Side-chain recognition between a minibinder and an AAA domain-containing protein

The target is an AAA domain-containing protein from Intrasporangiaceae.

Target sequence: MSDRGPDSDRGRLFLVTGTDPEQRRSLAAALARRIGRAVVIDGEALERLVRIGSLEPWTGTPTSAQLRDRLLRWSAALAVAETHQLEGWDAVLVEDALGERLEDLLDLVDPEPVHLVVIAAGVDPSTPRWGLWVDEPTPANEAAEAAEPDTMAEVDTVAELDAMAESVLARLDEALVVTADPT

Starting binder sequence: SPGLKLLIRVLRHVLRNIRRGSDSEEQKRIAKEENRKLTEIARILGNREKAKKAFEEVLDETTAVVKEIKNEKLKRESLDYVDDIAEQLKKL

Structure prediction before any mutation:
Amino acid sequence: MSDRGPDSDRGRLFLVTGTDPEQRRSLAAALARRIGRAVVIDGEALERLVRIGSLEPWTGTPTSAQLRDRLLRWSAALAVAETHQLEGWDAVLVEDALGERLEDLLDLVDPEPVHLVVIAAGVDPSTPRWGLWVDEPTPANEAAEAAEPDTMAEVDTVAELDAMAESVLARLDEALVVTADPT
Amino acid sequence: SPGLKLLIRVLRHVLRNIRRGSDSEEQKRIAKEENRKLTEIARILGNREKAKKAFEEVLDETTAVVKEIKNEKLKRESLDYVDDIAEQLKKL
């Protein structure tokens, strides 16, 4: 088959992560809308649709069984992503993968390049910085930030998410991760 | 085999924890060497018998290192992983 078809090339893989589930989901949705031909794959939502009996959520160091369960969930999400990528859709994966979890996920994705986007809010500054790190939206007026520290849902938040998505797409080369461990 | 691929990744996690957490430079060096062996095994997954045998050797060598770890927390966590990997490998 020549590359003359409407889906001539494999779609790209994005990974959006951060500490706040709603923020990473919202940014992923904004990215997908701006890309146009993209799917958002929320790992937790996918698990509820295709898996029964998932292990309990964990914090800190997982047990071996917890890690195997998470790797299996990630493998399933990546299979959904690949199905769409083969048809020319970009896939935007949303996961809670930071630090050691991110390394485990990147090992699983290797050798496929990933455009990694990390929402920096709340992330330990000593965390190794792979990919493109973005700050949470900052209102044009600093006083508005001080007045309502815990609200993100209004119309201003939508506009700031769209601006973040635009910024990410303009800086994709900075987001690109080819391998977690070059050795 | 998809099952072996998953176990390789769990064992990489163990080796990374040893490289970062062990007080022994020799243990860190061995963990780095074993991780490189896992990369070679990943390249031969199409030959199931050869890949499984090679993985068993890496698992045995890693388990030997884990048993000598002095940091009790790291040792217990690593033992949980290698014991689970060994159990899952029996099913493949």

All structures and effects on binding described here are computed, not measured.

The first variant combines H13I in the binder's helix 1 with K73Y in helix 4, and its predicted affinity is lower. In the starting design, H13 rests against target L67 and hydrogen-bonds to target D104, while K73 only grazes target T61. The variant cannot be placed reliably on the target. Isoleucine's inability to form that hydrogen bond is a plausible cause, although K73Y may contribute.

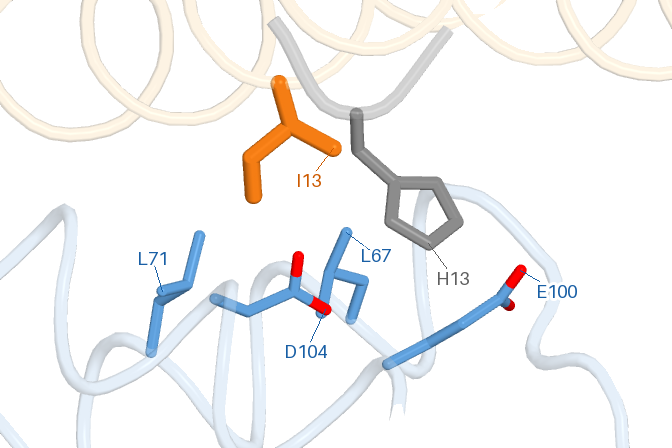
H13I is shown with the old side chain in gray, the new one in orange, and target L67, L71, E100 and D104 in blue. These views use one predicted model apiece and draw its polar contacts as dashes; the description keeps to bonds found in a majority of the models.

With D80L and Y81Q in helix 4, the modelled interaction gets much weaker. Binder D80 and Y81 originally hydrogen-bond to the target backbone at S64 and P62, respectively, and Y81 also lies against target T63 and S64. No dependable pose emerges, perhaps because two neighbouring anchors change at once. The starting sequence remains the working design.

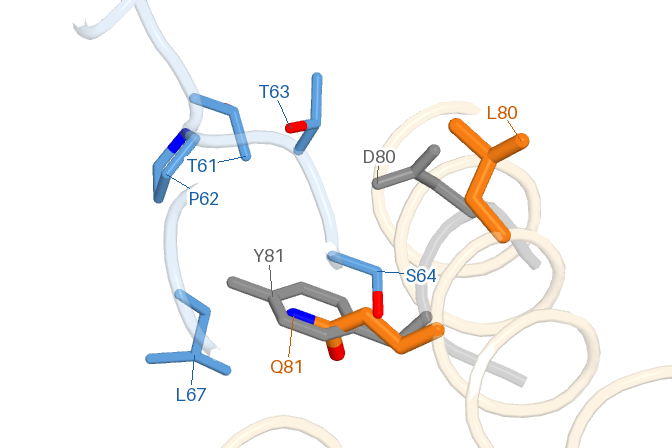
Y81Q and D80L are shown with target T61, P62, T63, S64 and L67.

R12K and N17K, both in helix 1, give higher predicted affinity. K12 settles against target D107, which the arginine only brushed, and K17 turns a marginal contact with target E100 into a salt bridge. Added positive charge seems to suit this acidic target helix, even though binder D80 loses its hydrogen bond. Both mutations enter the working design.

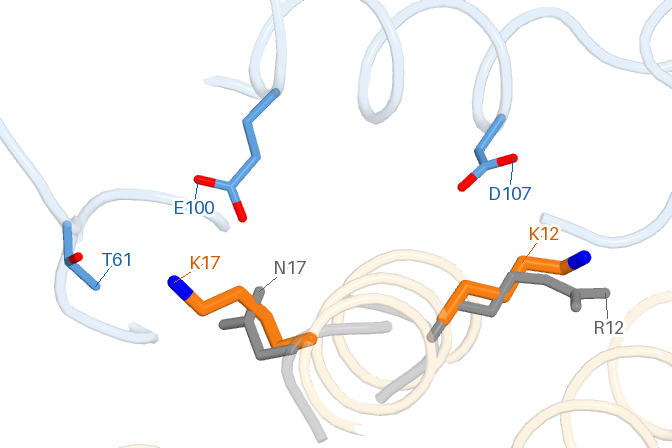
N17K and R12K appear with target T61, E100 and D107.

Predicted affinity is lower when helix 1 receives R16P and R20D. Binder R16 forms salt bridges with target E103, D104 and D107, and R20 forms another with E103. Neither replacement keeps a steady contact. The lost charge pairing probably matters, but proline can also disrupt a helix, and aspartate brings negative charge toward an acidic surface. The pair is dropped.

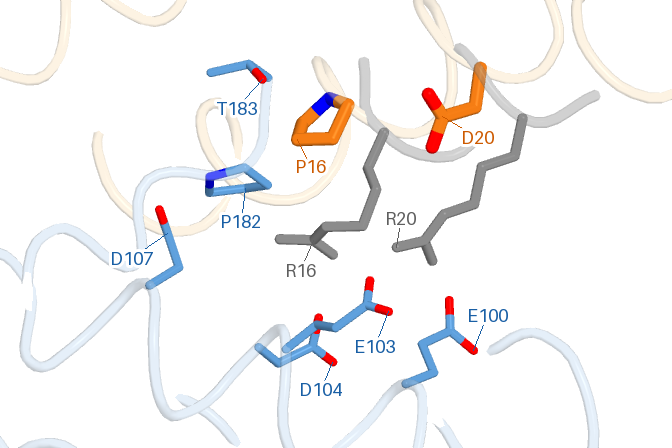
R16P and R20D are shown with target residues including E100, E103, D104 and D107.

R19L in helix 1 and A42V in helix 2 make the modelled interaction stronger. Where R19 hardly reached target T183, L19 packs against target P182, whose ring offers a nonpolar surface. Binder position 42 has no steady target contact before or after. The leucine is the more visible explanation, but an indirect effect of the valine cannot be excluded. Both are carried forward.

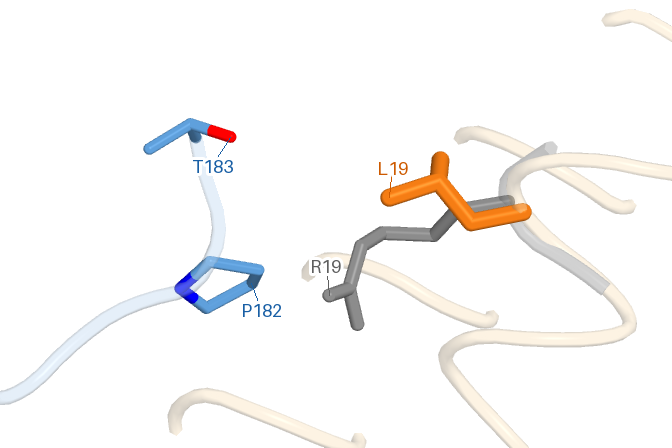
R19L is drawn beside target P182 and T183.

The next variant carries N35S and T39S in helix 2 and has lower predicted affinity. Binder position 35 loses its packing against target P182, while position 39 trades faint contacts with target D110 and D181 for one with P182. Binder R9 also loses a hydrogen bond to the backbone of target D107. Two smaller side chains together may leave this region too loosely packed, and neither is kept.

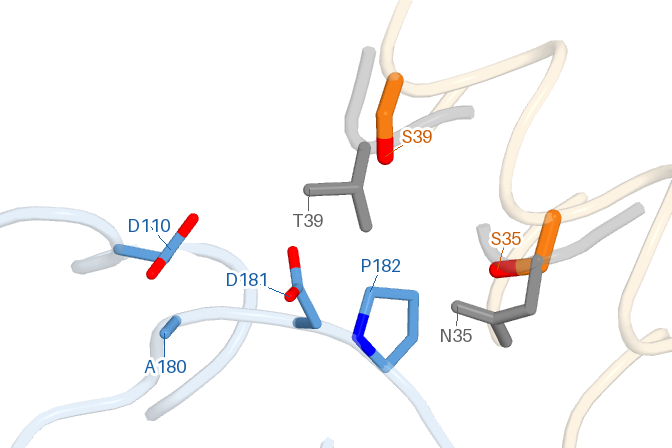
T39S and N35S are shown with target D110, A180, D181 and P182.

Pairing N35V in helix 2 with Q88A in helix 4 makes the modelled interaction much weaker. V35 gives up the contact with target P182 and merely skims D181. A88 scarcely reaches target R68, against which the longer glutamine packed. Two separate patches lose contact, so the cost cannot be assigned to either alone. The working design stays as it is.

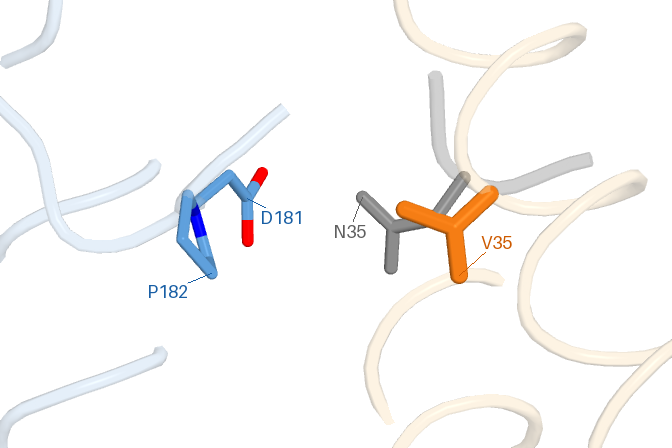
N35V appears beside target D181 and P182.

R9V, alone in helix 1, gives much higher predicted affinity. The arginine lay against target D107 and L108, with a salt bridge to D107 and a hydrogen bond to its backbone. Valine gives up those polar bonds but packs against target L71 and D104 as well as D107 and L108. Nearby, binder K5 gains packing against target L108 and hydrogen bonds to the backbone of L108 and D110, while binder K12 and R16 each lose a salt bridge. A compact nonpolar side chain probably fits the two target leucines better and lets the helix seat more snugly. R9V joins the working design.

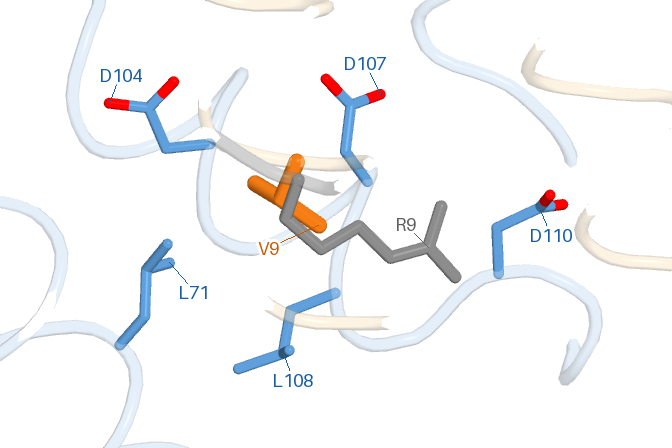
R9V is shown with target L71, D104, D107, L108 and D110.

With K5L in helix 1 and Y81V in helix 4, predicted affinity is far lower. The variant has no trustworthy pose, so only the old contacts offer clues. A leucine side chain cannot hydrogen-bond to the target backbone at L108 and D110, and valine may be too short to cover target P62 through S64 as tyrosine does. Either loss could matter, and both mutations are set aside.

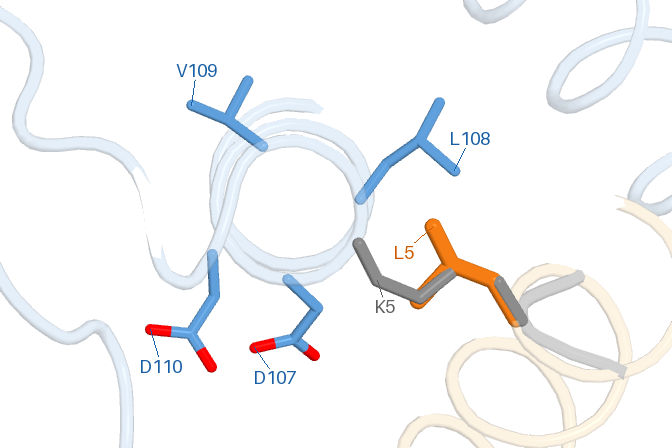
K5L, overlaid on the earlier design's pose, is shown with target D107, L108, V109 and D110.

L6M and H13R in helix 1 leave the modelled interaction about the same. M6 touches target L71 and L72 just as leucine does. R13 keeps the contact with target L67, reaches P62, and forms salt bridges with E100 and D104. Unlike isoleucine, both histidine and arginine offer packing together with a polar partner for target D104, which may explain the tolerance. The working design retains L6 and H13.

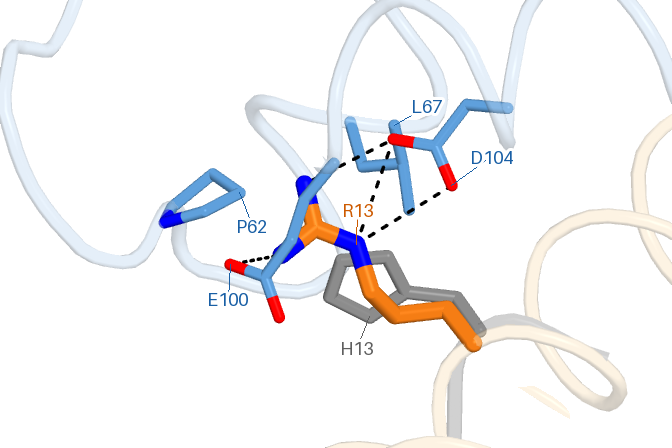
H13R is drawn with target P62, L67, E100 and D104.

N35T in helix 2 and L92R at the binder's C-terminus produce no clear change in predicted affinity. In the working design, N35 now hydrogen-bonds to target D181. Threonine packs against target P182 instead, possibly an even exchange. Binder position 92 makes no lasting target contact with either side chain. Neither mutation is adopted.

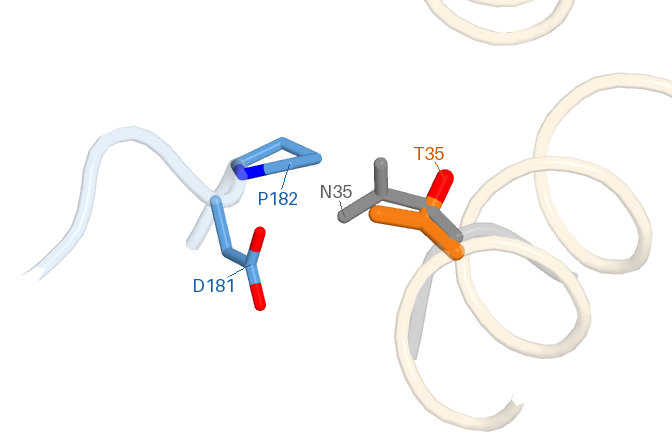
N35T is shown beside target D181 and P182.

When helix 1 carries V9M and K17L, the modelled interaction gets weaker. M9 still meets target L71, D107 and L108 but no longer D104, and binder K5 loses its packing against target L108 and its hydrogen bond to D110. Binder position 17 makes only glancing contact, whether as lysine or leucine. The longer methionine may unseat this end of the helix, although removing the lysine's charge could also count. V9 and K17 stay.

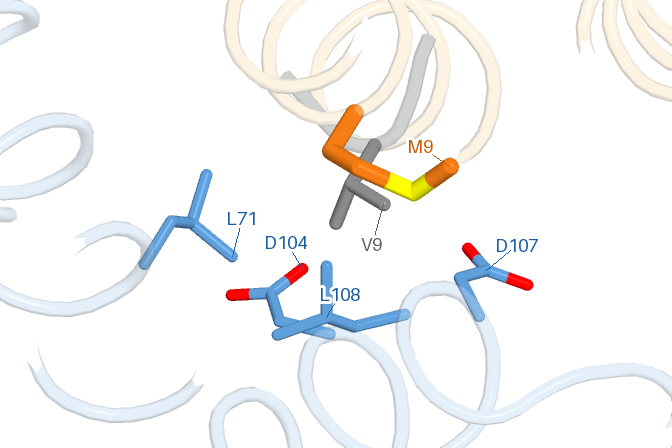
V9M appears with target L71, D104, D107 and L108.

Combining K17S in helix 1 with R43V in helix 2 leaves predicted affinity essentially unchanged. Neither new residue holds a steady target contact, so R43's salt bridge with target D110 and its packing against P111 disappear. Those contacts may be dispensable, or a new salt bridge from binder R20 to target E100 may compensate. The variant is not carried forward.

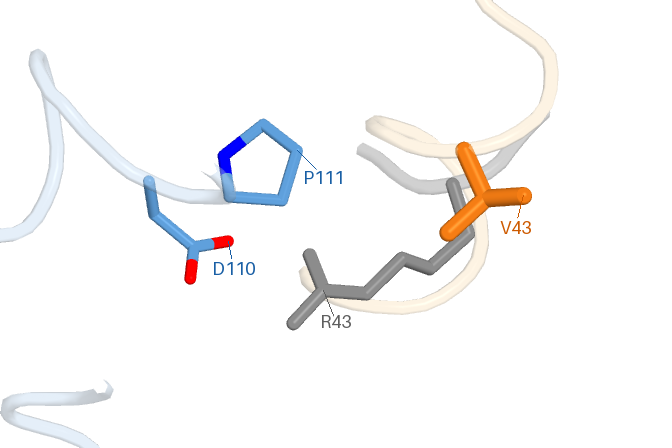
R43V is shown with target D110 and P111.

After E77R and Y81K in helix 4, the modelled interaction is about as strong as before. K81 preserves the hydrogen bond to the backbone of target P62 and the packing against S64, but not T63. R77 reaches target T61, where glutamate had no steady contact, and binder R16 loses its salt bridge to target E103. An aromatic ring at position 81 thus appears unnecessary, at least alongside R77. The working design is unchanged.

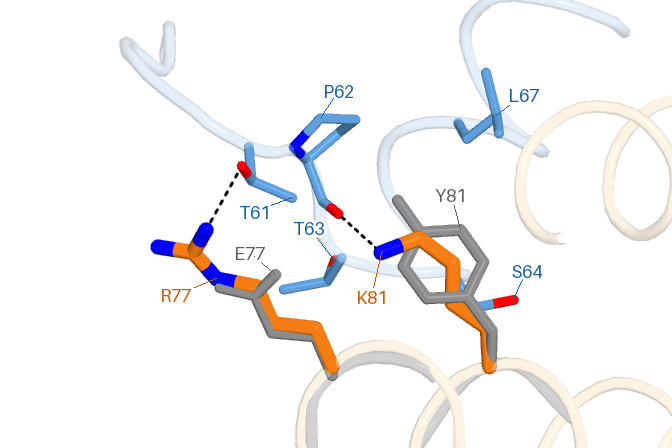
Y81K and E77R are drawn with target T61, P62, T63, S64 and L67.

L6I in helix 1 with N35S in helix 2 gives similar predicted affinity. I6 keeps target L71 and L72 and adds R68, while S35 loses the hydrogen bond to target D181. Binder K12, R16 and L19 also lose contacts with target A180 through P182, as K12 and R16 gain salt bridges to target D107 and D104, respectively. These shifts may balance, and they caution against blaming N35S alone for the earlier decline with T39S. The pair is not retained.

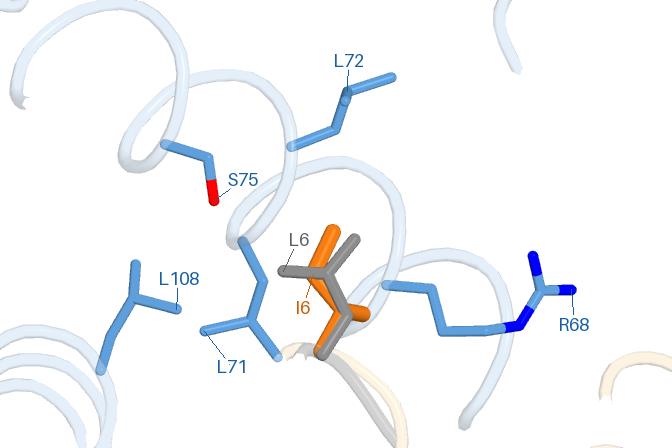
L6I is shown with target R68, L71, L72, S75 and L108.

The best design of the series carries R9V, R12K, N17K, R19L and A42V. Its predicted affinity is much higher than that of the start, and its interface is modelled with confidence.

Final binder sequence: SPGLKLLIVVLKHVLRKILRGSDSEEQKRIAKEENRKLTEIVRILGNREKAKKAFEEVLDETTAVVKEIKNEKLKRESLDYVDDIAEQLKKL

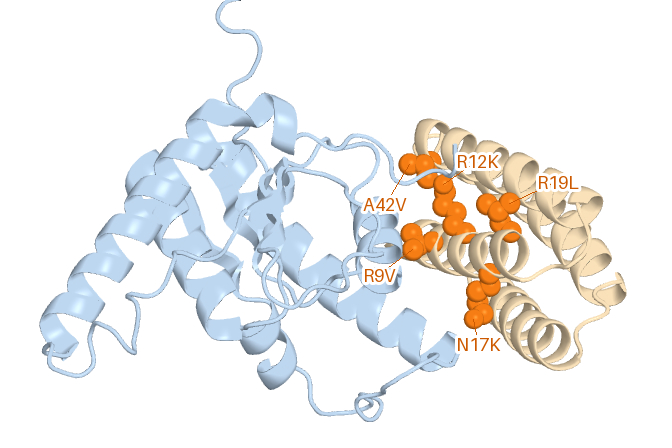
The whole final complex shows the target in pale blue, the binder in pale orange, and the side chains that differ from the start as orange spheres.

Against this target, the predictions favor a helix 1 that is nonpolar at positions 6, 9 and 10, facing target L67, L71, L72 and L108. Compact valine at position 9 has the clearest support, while position 6 appears to accept leucine, isoleucine or methionine. Around this patch, the favored binder has K5 bonding to the target backbone, histidine or arginine at 13 facing target D104, and basic residues at 12, 16 and 20 near target E103 and D107. Binder L19, N35 and T39 meet target D181 and P182. In helix 4, a long hydrogen-bond donor appears to suit position 81 beside target P62, while binder D84 and Q88 engage target R68.

The predictions disfavor arginine at position 9. With less certainty, because the mutations come in pairs, they also argue against methionine there, against proline at 16 with an acid at 20, and against replacing the polar residues at binder positions 5, 13, 35, 80, 81 and 88 with purely aliphatic side chains.